Student: The target, a MarR family transcriptional regulator from Arthrobacter, has a helical site where greasy side chains lie beside charged ones. How can a minibinder cover the former while accommodating the latter?

Target: MPPQGAPELLRLLQQFTVATDRYVDAVSDRTELHRTDLNALAVMAAAEREGQTVTPSSLRHALNLSSPATTALVDRLDRAGHVTRSRSNSDRRQVHLEMTDTARSTGASMFLPLAQAISPLIARLSPAELQTVTTFMRQAILATEQAGQQASDLQANGVIPEAPVTDRPLRE

Starting binder: SRYEELLERLIERAGEAEALPLYMFYAWLGYQAHRASGGGPPSPEELEAILEDAAEIALDVVEERRRRR

Here is the predicted structure of the unmutated complex.
């Protein structure tokens, strides 16, 4: 028999997953940024870490966009104050794209409510409580990854049959 | 771990109120960049790298802001 409370904990794990998905969706809706806009900012953030220059051409390639779609994207981000255009010191023909501090501050503000909600909860835990929660979470993550790998291995070896084609259309 | 060291330094430099939202933003962007590459969800190793990079970027931003003071 599972311990008392085990069904509730299983439910809470699912509810937490959904809650974080809903938060990210709400953040995306609130910013009114297109998915492609977010991907462009992500490319620029990665380039910042690597010391690499982002140009309209490299952005177009990284996002697999047409030239007009890239121009519209850059114009939209520039108009919103999220991206600036500058010229290379070594090649004045080359346009560089950079994320602005305004974009960084706006992005951070999207996660401030979550940080403010979660940080005090963690801070209230005693060292022993924090260790227990951390250990459980680490084990749950590992178990989920291992189960997914096992399911993939069984499917690849033909041990788990494909789901049958249903002929019961319960669609209405 | 390197992630823990970086995050602790970020919080030390900027305080929790500035550090955590900035880190979370960059972690979210790193995840989005990975998904955009068509690889699906990151593996555990890929996610750890994404989170470490987010902490490093956030720390670089904070250090640049401090230099401008």
């Amino acid at each position: 028999m599972p311990p008392q409370g085990a069904p509730e904990l299983l439910r809470l794990l699912q509810q937490f997953t959904v809650a974080t998905d809903r938060y990210v969706d709400a953040v995306s809706d609130r910013t009114e940024l297109h998915r492609t806009d977010l991907n462009a900012l992500a490319v620029m953030a990665a380039a910042e870490r690597e010391g690499q220059t982002v140009t309209p051409s490299s952005l177009r390639h990284a996002l697999n966009l047409s030239s007009p779609a890239t121009t519209a994207l850059v114009d939209r981000l520039d108009r919103a104050g999220h991206v600036t255009r500058s010229r290379s010191n070594s090649d004045r023909r080359q346009v560089h794209l950079e994320m602005t501090d305004t974009a960084r501050s706006t992005g951070a503000s999207m996660f401030l409510p979550l940080a403010q909600a979660i940080s005090p909860l963690i801070a209230r835990l005693s060292p022993a409580e924090l260790q227990t929660v951390t250990t459980f979470m680490r084990q749950a993550i590992l178990a989920t990854e291992q189960a997914g790998q096992q399911a993939s291995d069984l499917q690849a070896n033909g041990v788990i049959p494909e789901a049958p084609v249903t002929d019961r259309p319960l669609r209405e | 771990s390197r992630y823990e060291e970086l995050l602790e330094r970020l919080i030390e430099r900027a305080g929790e109120a500035e550090a955590l939202p900035l880190y979370m933003f960059y972690a979210w962007l790193g995840y989005q960049a990975h998904r955009a590459s068509g690889g699906g969800p990151p593996s555990p190793e890929e996610l750890e790298a994404i989170l470490e990079d987010a902490a490093e970027i956030a720390l670089d931003v904070v250090e640049e802001r401090r230099r401008r003071r």

Tutor: We can compare each trial with the parent, the best design so far. Every structure here is predicted, and every statement about binding is inferred from those models rather than measured.

Student: The first trial pairs Glu16→Tyr with Tyr26→Lys in the binder's second helix. Glu16 grazes target Ser119; Tyr26 rests against target Ala45 and Arg104, hydrogen-bonding to the latter.

Tutor: Predicted affinity decreases sharply, and no reliable pose emerges. Lysine may be repelled by Arg104, but either mutation could be responsible.

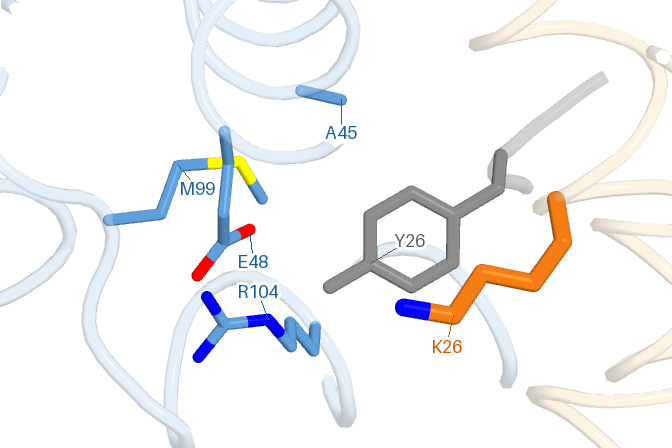
Tyr26→Lys near target Ala45 and Arg104, with the old side chain gray, the new one orange and target residues blue. Each close-up shows one of several predicted models, with close polar atoms joined by dashes; the text follows the consensus of the predictions, so the two can differ.

Student: What about Leu22→Asn with Tyr23→Leu? Leu22 lies against target Ala108, while Tyr23 has no consistent target partner.

Tutor: The calculation strongly disfavors the pair. Asn22 hardly reaches Ala108, and Leu23 remains unengaged. Binder Phe25 picks up target Met99, but Tyr26 loses its hydrogen bond to Arg104. Weakened nonpolar packing at position 22 may contribute.

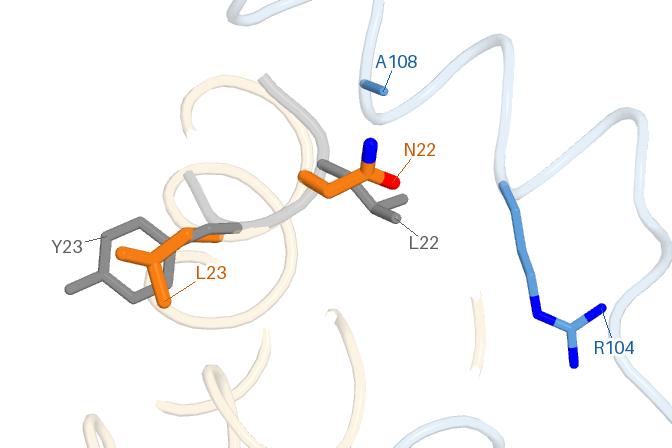
Leu22→Asn and Tyr23→Leu, with target Arg104 and Ala108.

Student: Binder Phe25 sits against target Gly107, Met110 and Phe111. How does Phe25→Gln fare?

Tutor: Predicted affinity drops steeply, with no dependable pose. A polar amide probably replaces the ring poorly on this nonpolar surface.

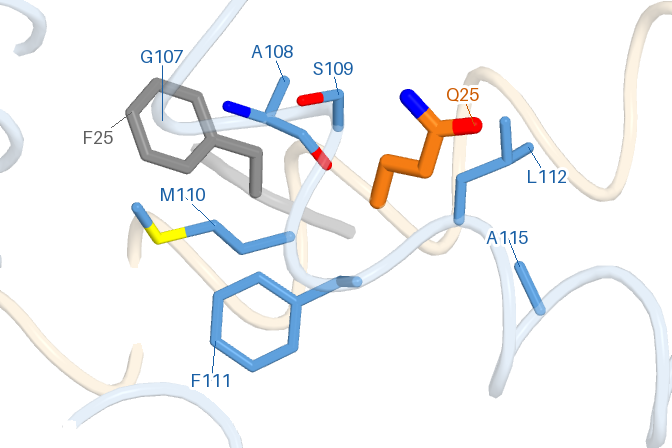
Phe25→Gln, with target Gly107, Met110 and Phe111.

Student: And Phe25→Ile, facing those same residues?

Tutor: It is strongly disfavored too, and its placement is uncertain. Hydrophobicity alone seems insufficient: a flat ring may fit over Gly107, which lacks a side chain, better than branched isoleucine does.

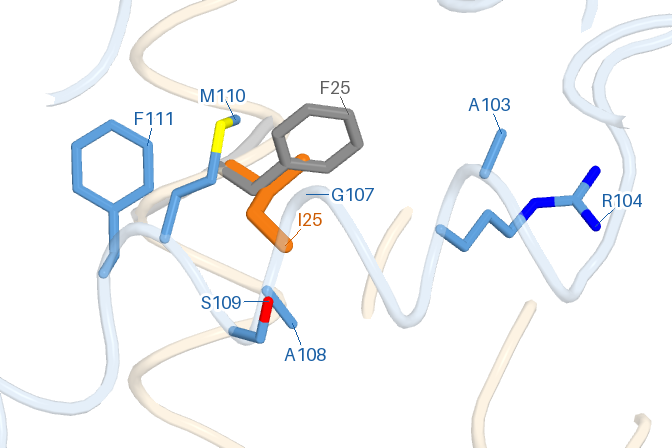
Phe25→Ile laid onto the parent's pose, with target Gly107 and Phe111.

Student: Next, Phe25→Asn comes with Ile57→Asp. Ile57, in the binder's third helix, leans on target Arg49.

Tutor: There is a large decrease in predicted affinity and no trustworthy pose. Losing the ring could suffice, so aspartate's own effect is unknown.

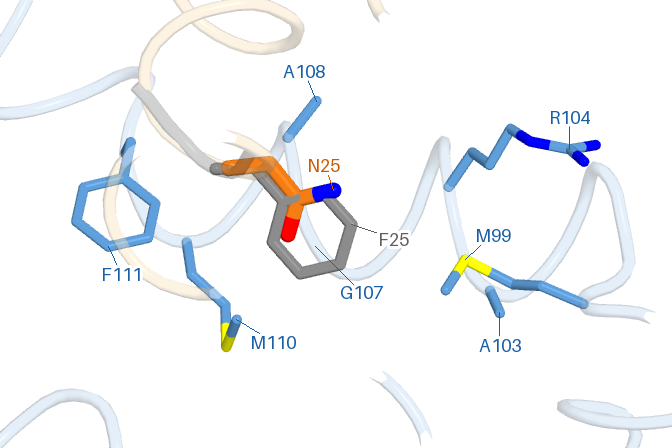
Phe25→Asn laid onto the parent's pose, with target Gly107 and Phe111.

Student: What of Ala33→Val with Ile57→Ser? Ala33, in the second helix, only brushes target Ala42, and Ile57 has that Arg49 contact.

Tutor: Predicted affinity is about unchanged, so the parent stays. Val33 packs against target Leu38 and Ala42, and Ser57 hydrogen-bonds to Arg49, which loses its salt bridge with binder Glu56. Gains and losses may cancel.

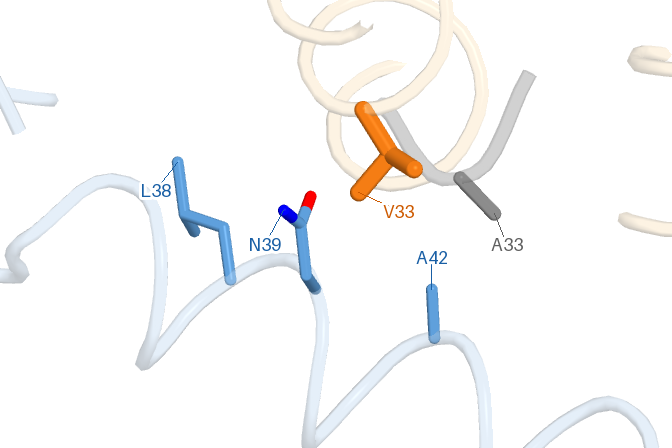
Ala33→Val, with target Leu38 and Ala42.

Student: And Ala33→Ile alone, beside Ala42?

Tutor: The calculation disfavors it heavily and cannot place the binder reliably. Perhaps there is room for valine but not isoleucine, although valine appears only alongside another mutation.

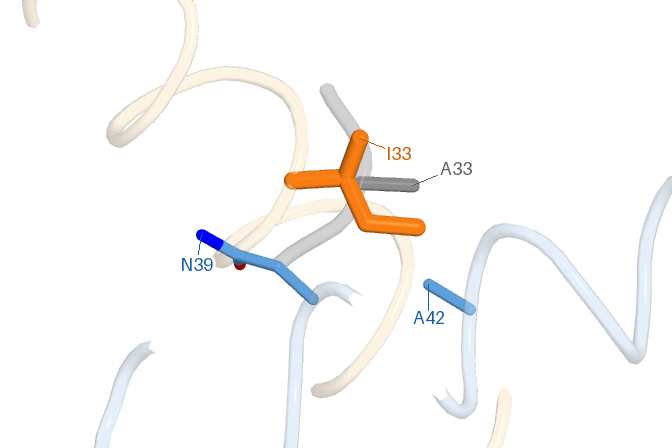
Ala33→Ile, with target Asn39 and Ala42.

Student: Now Phe25→Tyr, at the Gly107 patch, accompanies Arg65→His. Arg65, in the third helix, skims target Asp101, Arg104 and Ser105.

Tutor: Predicted affinity decreases greatly, leaving no credible pose. Burying tyrosine's hydroxyl could be costly, as could losing a positive charge near Asp101; this trial cannot separate them.

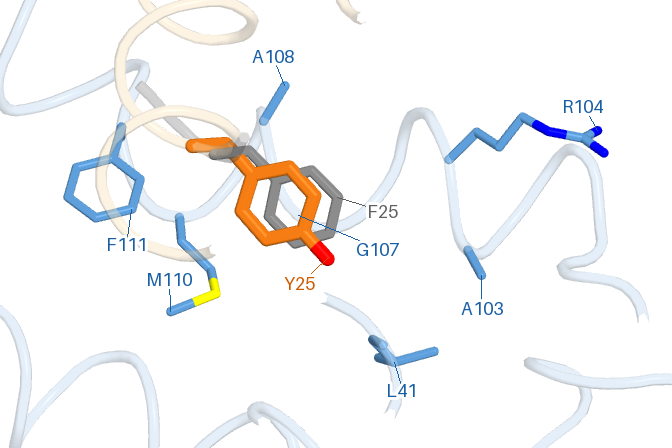
Phe25→Tyr, with target Gly107, Met110 and Phe111.

Student: Binder Val61, also in the third helix, contacts target Arg104. What does Val61→Ala do?

Tutor: Predicted affinity decreases, though less drastically. Ala61 makes no lasting contact, and binder Leu22 comes off target Ala108. Alanine is probably too short to reach arginine's hydrocarbon stem.

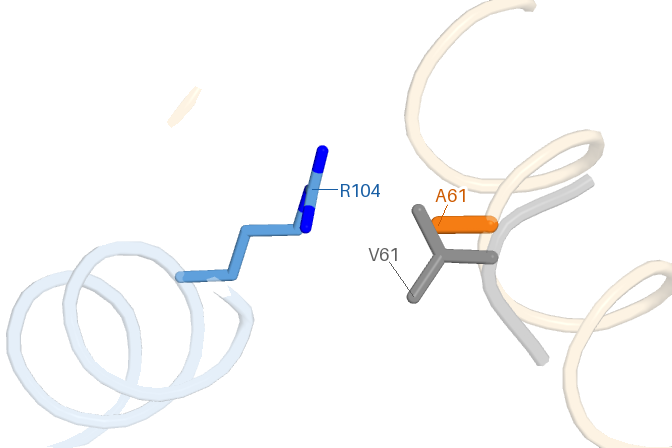
Val61→Ala, with target Arg104.

Student: How about Pro21→Tyr? This second-helix proline nestles against target Ala108, Leu112 and Ala115.

Tutor: It is strongly disfavored, with no convincing pose. The bulky ring likely crowds a spot where the helices approach closely.

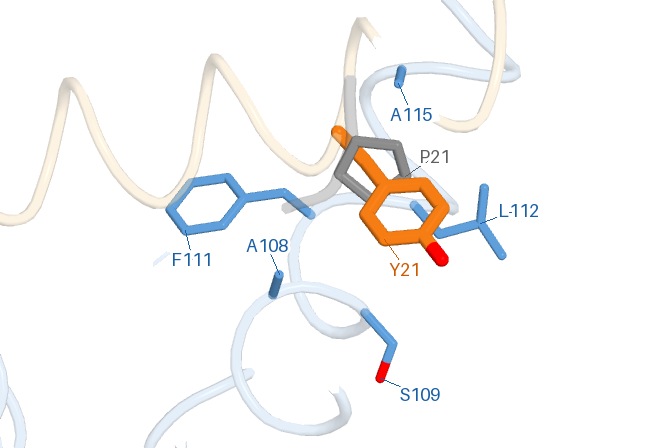
Pro21→Tyr, with target Ala108, Leu112 and Ala115.

Student: On the same helix, take Leu20→Tyr with Ala36→Gln. Leu20 lightly touches target Ala115 and Ser119, and Ala36 grazes target Asn39.

Tutor: Predicted affinity falls a long way. Yet Tyr20 packs against Ser119, and Gln36 meets target Arg35 and hydrogen-bonds to Asn39. Binder Leu22 loses Ala108, but the contacts don't readily explain so large a decrease.

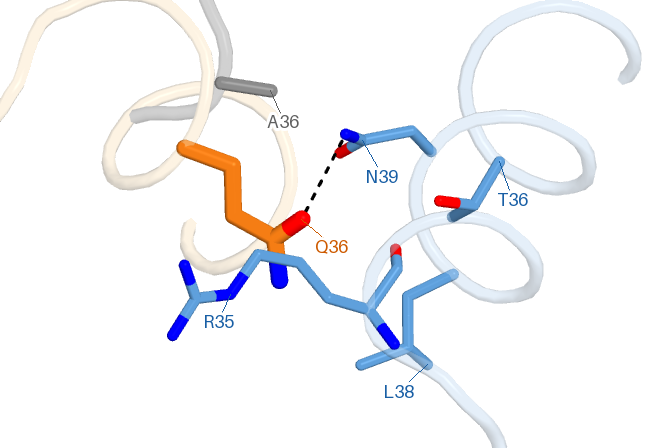
Ala36→Gln, with target Arg35 and Asn39.

Student: What happens with Ile57→Gln alone, where isoleucine rests on target Arg49?

Tutor: Predicted affinity increases, and this becomes the parent. Gln57 keeps the Arg49 packing and hydrogen-bonds to the backbone of target Ala45. Binder Phe25 gains target Arg104, and binder Tyr26 gains target Met99, although Glu56's salt bridge disappears. Glutamine seems long enough both to pack and to reach the backbone, a combination serine lacks.

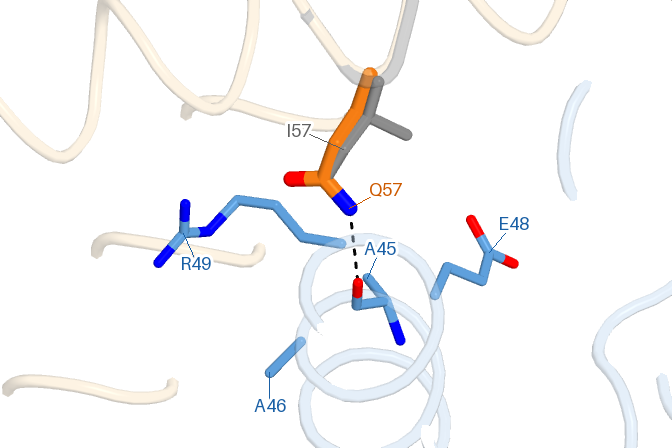
Ile57→Gln, with target Ala45 and Arg49.

Student: In this parent, Asp53 on the binder's third helix packs against target Arg49 and forms a salt bridge with it. What about Asp53→Tyr?

Tutor: The calculation strongly disfavors it. Tyr53 lies against target Glu48 and Arg49, and binder Met24 gains target Leu114, but Tyr26 loses its packing with Ala45, as does Gln57 with Arg49. The new contacts probably cannot repay these losses and the missing charge pair.

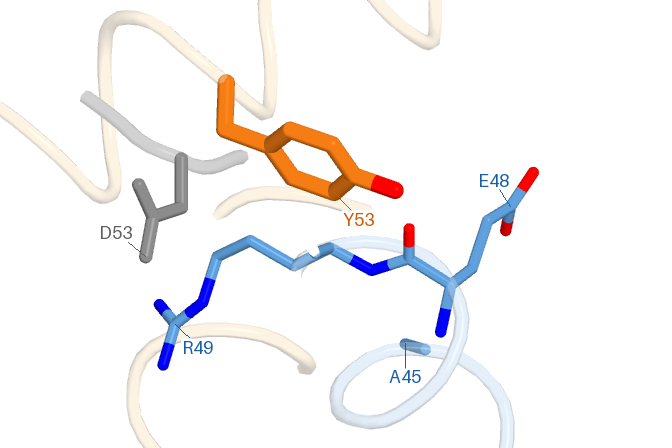
Asp53→Tyr, with target Glu48 and Arg49.

Student: Consider Pro21→Ala with Ala36→Ile. Pro21 now touches target Ala108, Phe111, Leu112 and Ala115, while Ala36 has no stable contact.

Tutor: The pair is favored by the calculation and joins Gln57 in the new parent. Ala21 keeps those contacts except Ala115, and Ile36 reaches target Asn39 and Leu63. Alanine plausibly fits where tyrosine is too big, while isoleucine extends the packing, but neither can be credited separately.

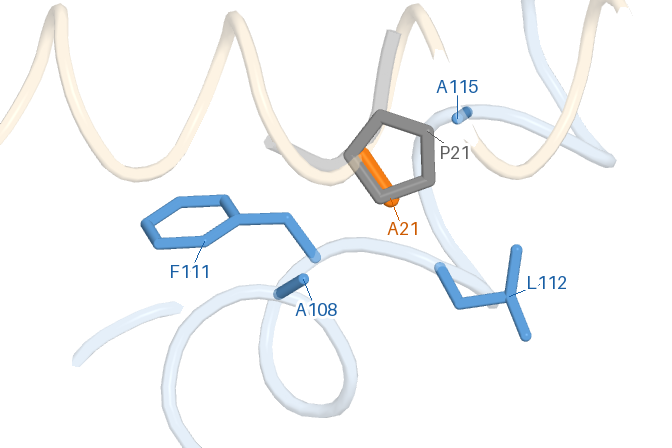
Pro21→Ala, with target Ala108, Phe111 and Leu112.

Student: And Phe25→Trp with Gln32→Arg? Phe25 now lies against target Arg104, Gly107 and Phe111; Gln32, along the same helix, just brushes target Asn39 and Ala42.

Tutor: Predicted affinity decreases sharply. Trp25 retains Gly107 and Phe111 but loses Arg104. Arg32 hydrogen-bonds to Asn39 and touches Ala42, and binder Ile36 gains target Val43. However, binder Met24 leaves target Ala115, and Tyr26 loses Met99 and a hydrogen bond to target Glu48. The larger ring may displace its neighbors, though arginine could share the blame.

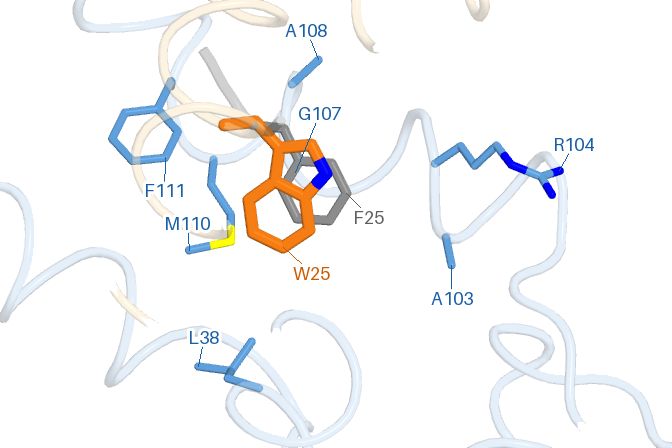
Phe25→Trp, with target Arg104, Gly107 and Phe111.

Student: Which design comes out best overall?

Tutor: The highest predicted affinity belongs to the one carrying Pro21→Ala, Ala36→Ile and Ile57→Gln: SRYEELLERLIERAGEAEALALYMFYAWLGYQAHRISGGGPPSPEELEAILEDAAEQALDVVEERRRRR

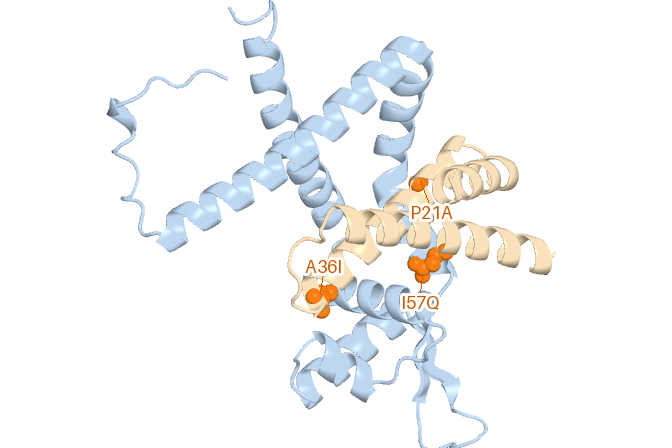
The final complex, with the target pale blue, the binder pale orange and side chains that differ from the start as orange spheres.

Student: So what does this target want from a binder?

Tutor: The predictions favor a largely nonpolar second helix, with Phe25 against target Gly107 and Phe111, Leu22 on Ala108, and Tyr26 hydrogen-bonding to Glu48 and Arg104. Binder Met24, Trp28 and Leu29 add packing, though alternatives there are untested. Position 21 appears to suit a small residue, favored together with isoleucine at 36.

On the third helix, they favor Asp53 pairing with target Arg49, Gln57 reaching the backbone of target Ala45, and Val61 covering target Arg104. They argue against replacing Phe25, putting tyrosine at 21 or 53, enlarging 33 to isoleucine, or trimming 61 to alanine. Extra contacts alone do not ensure higher predicted affinity.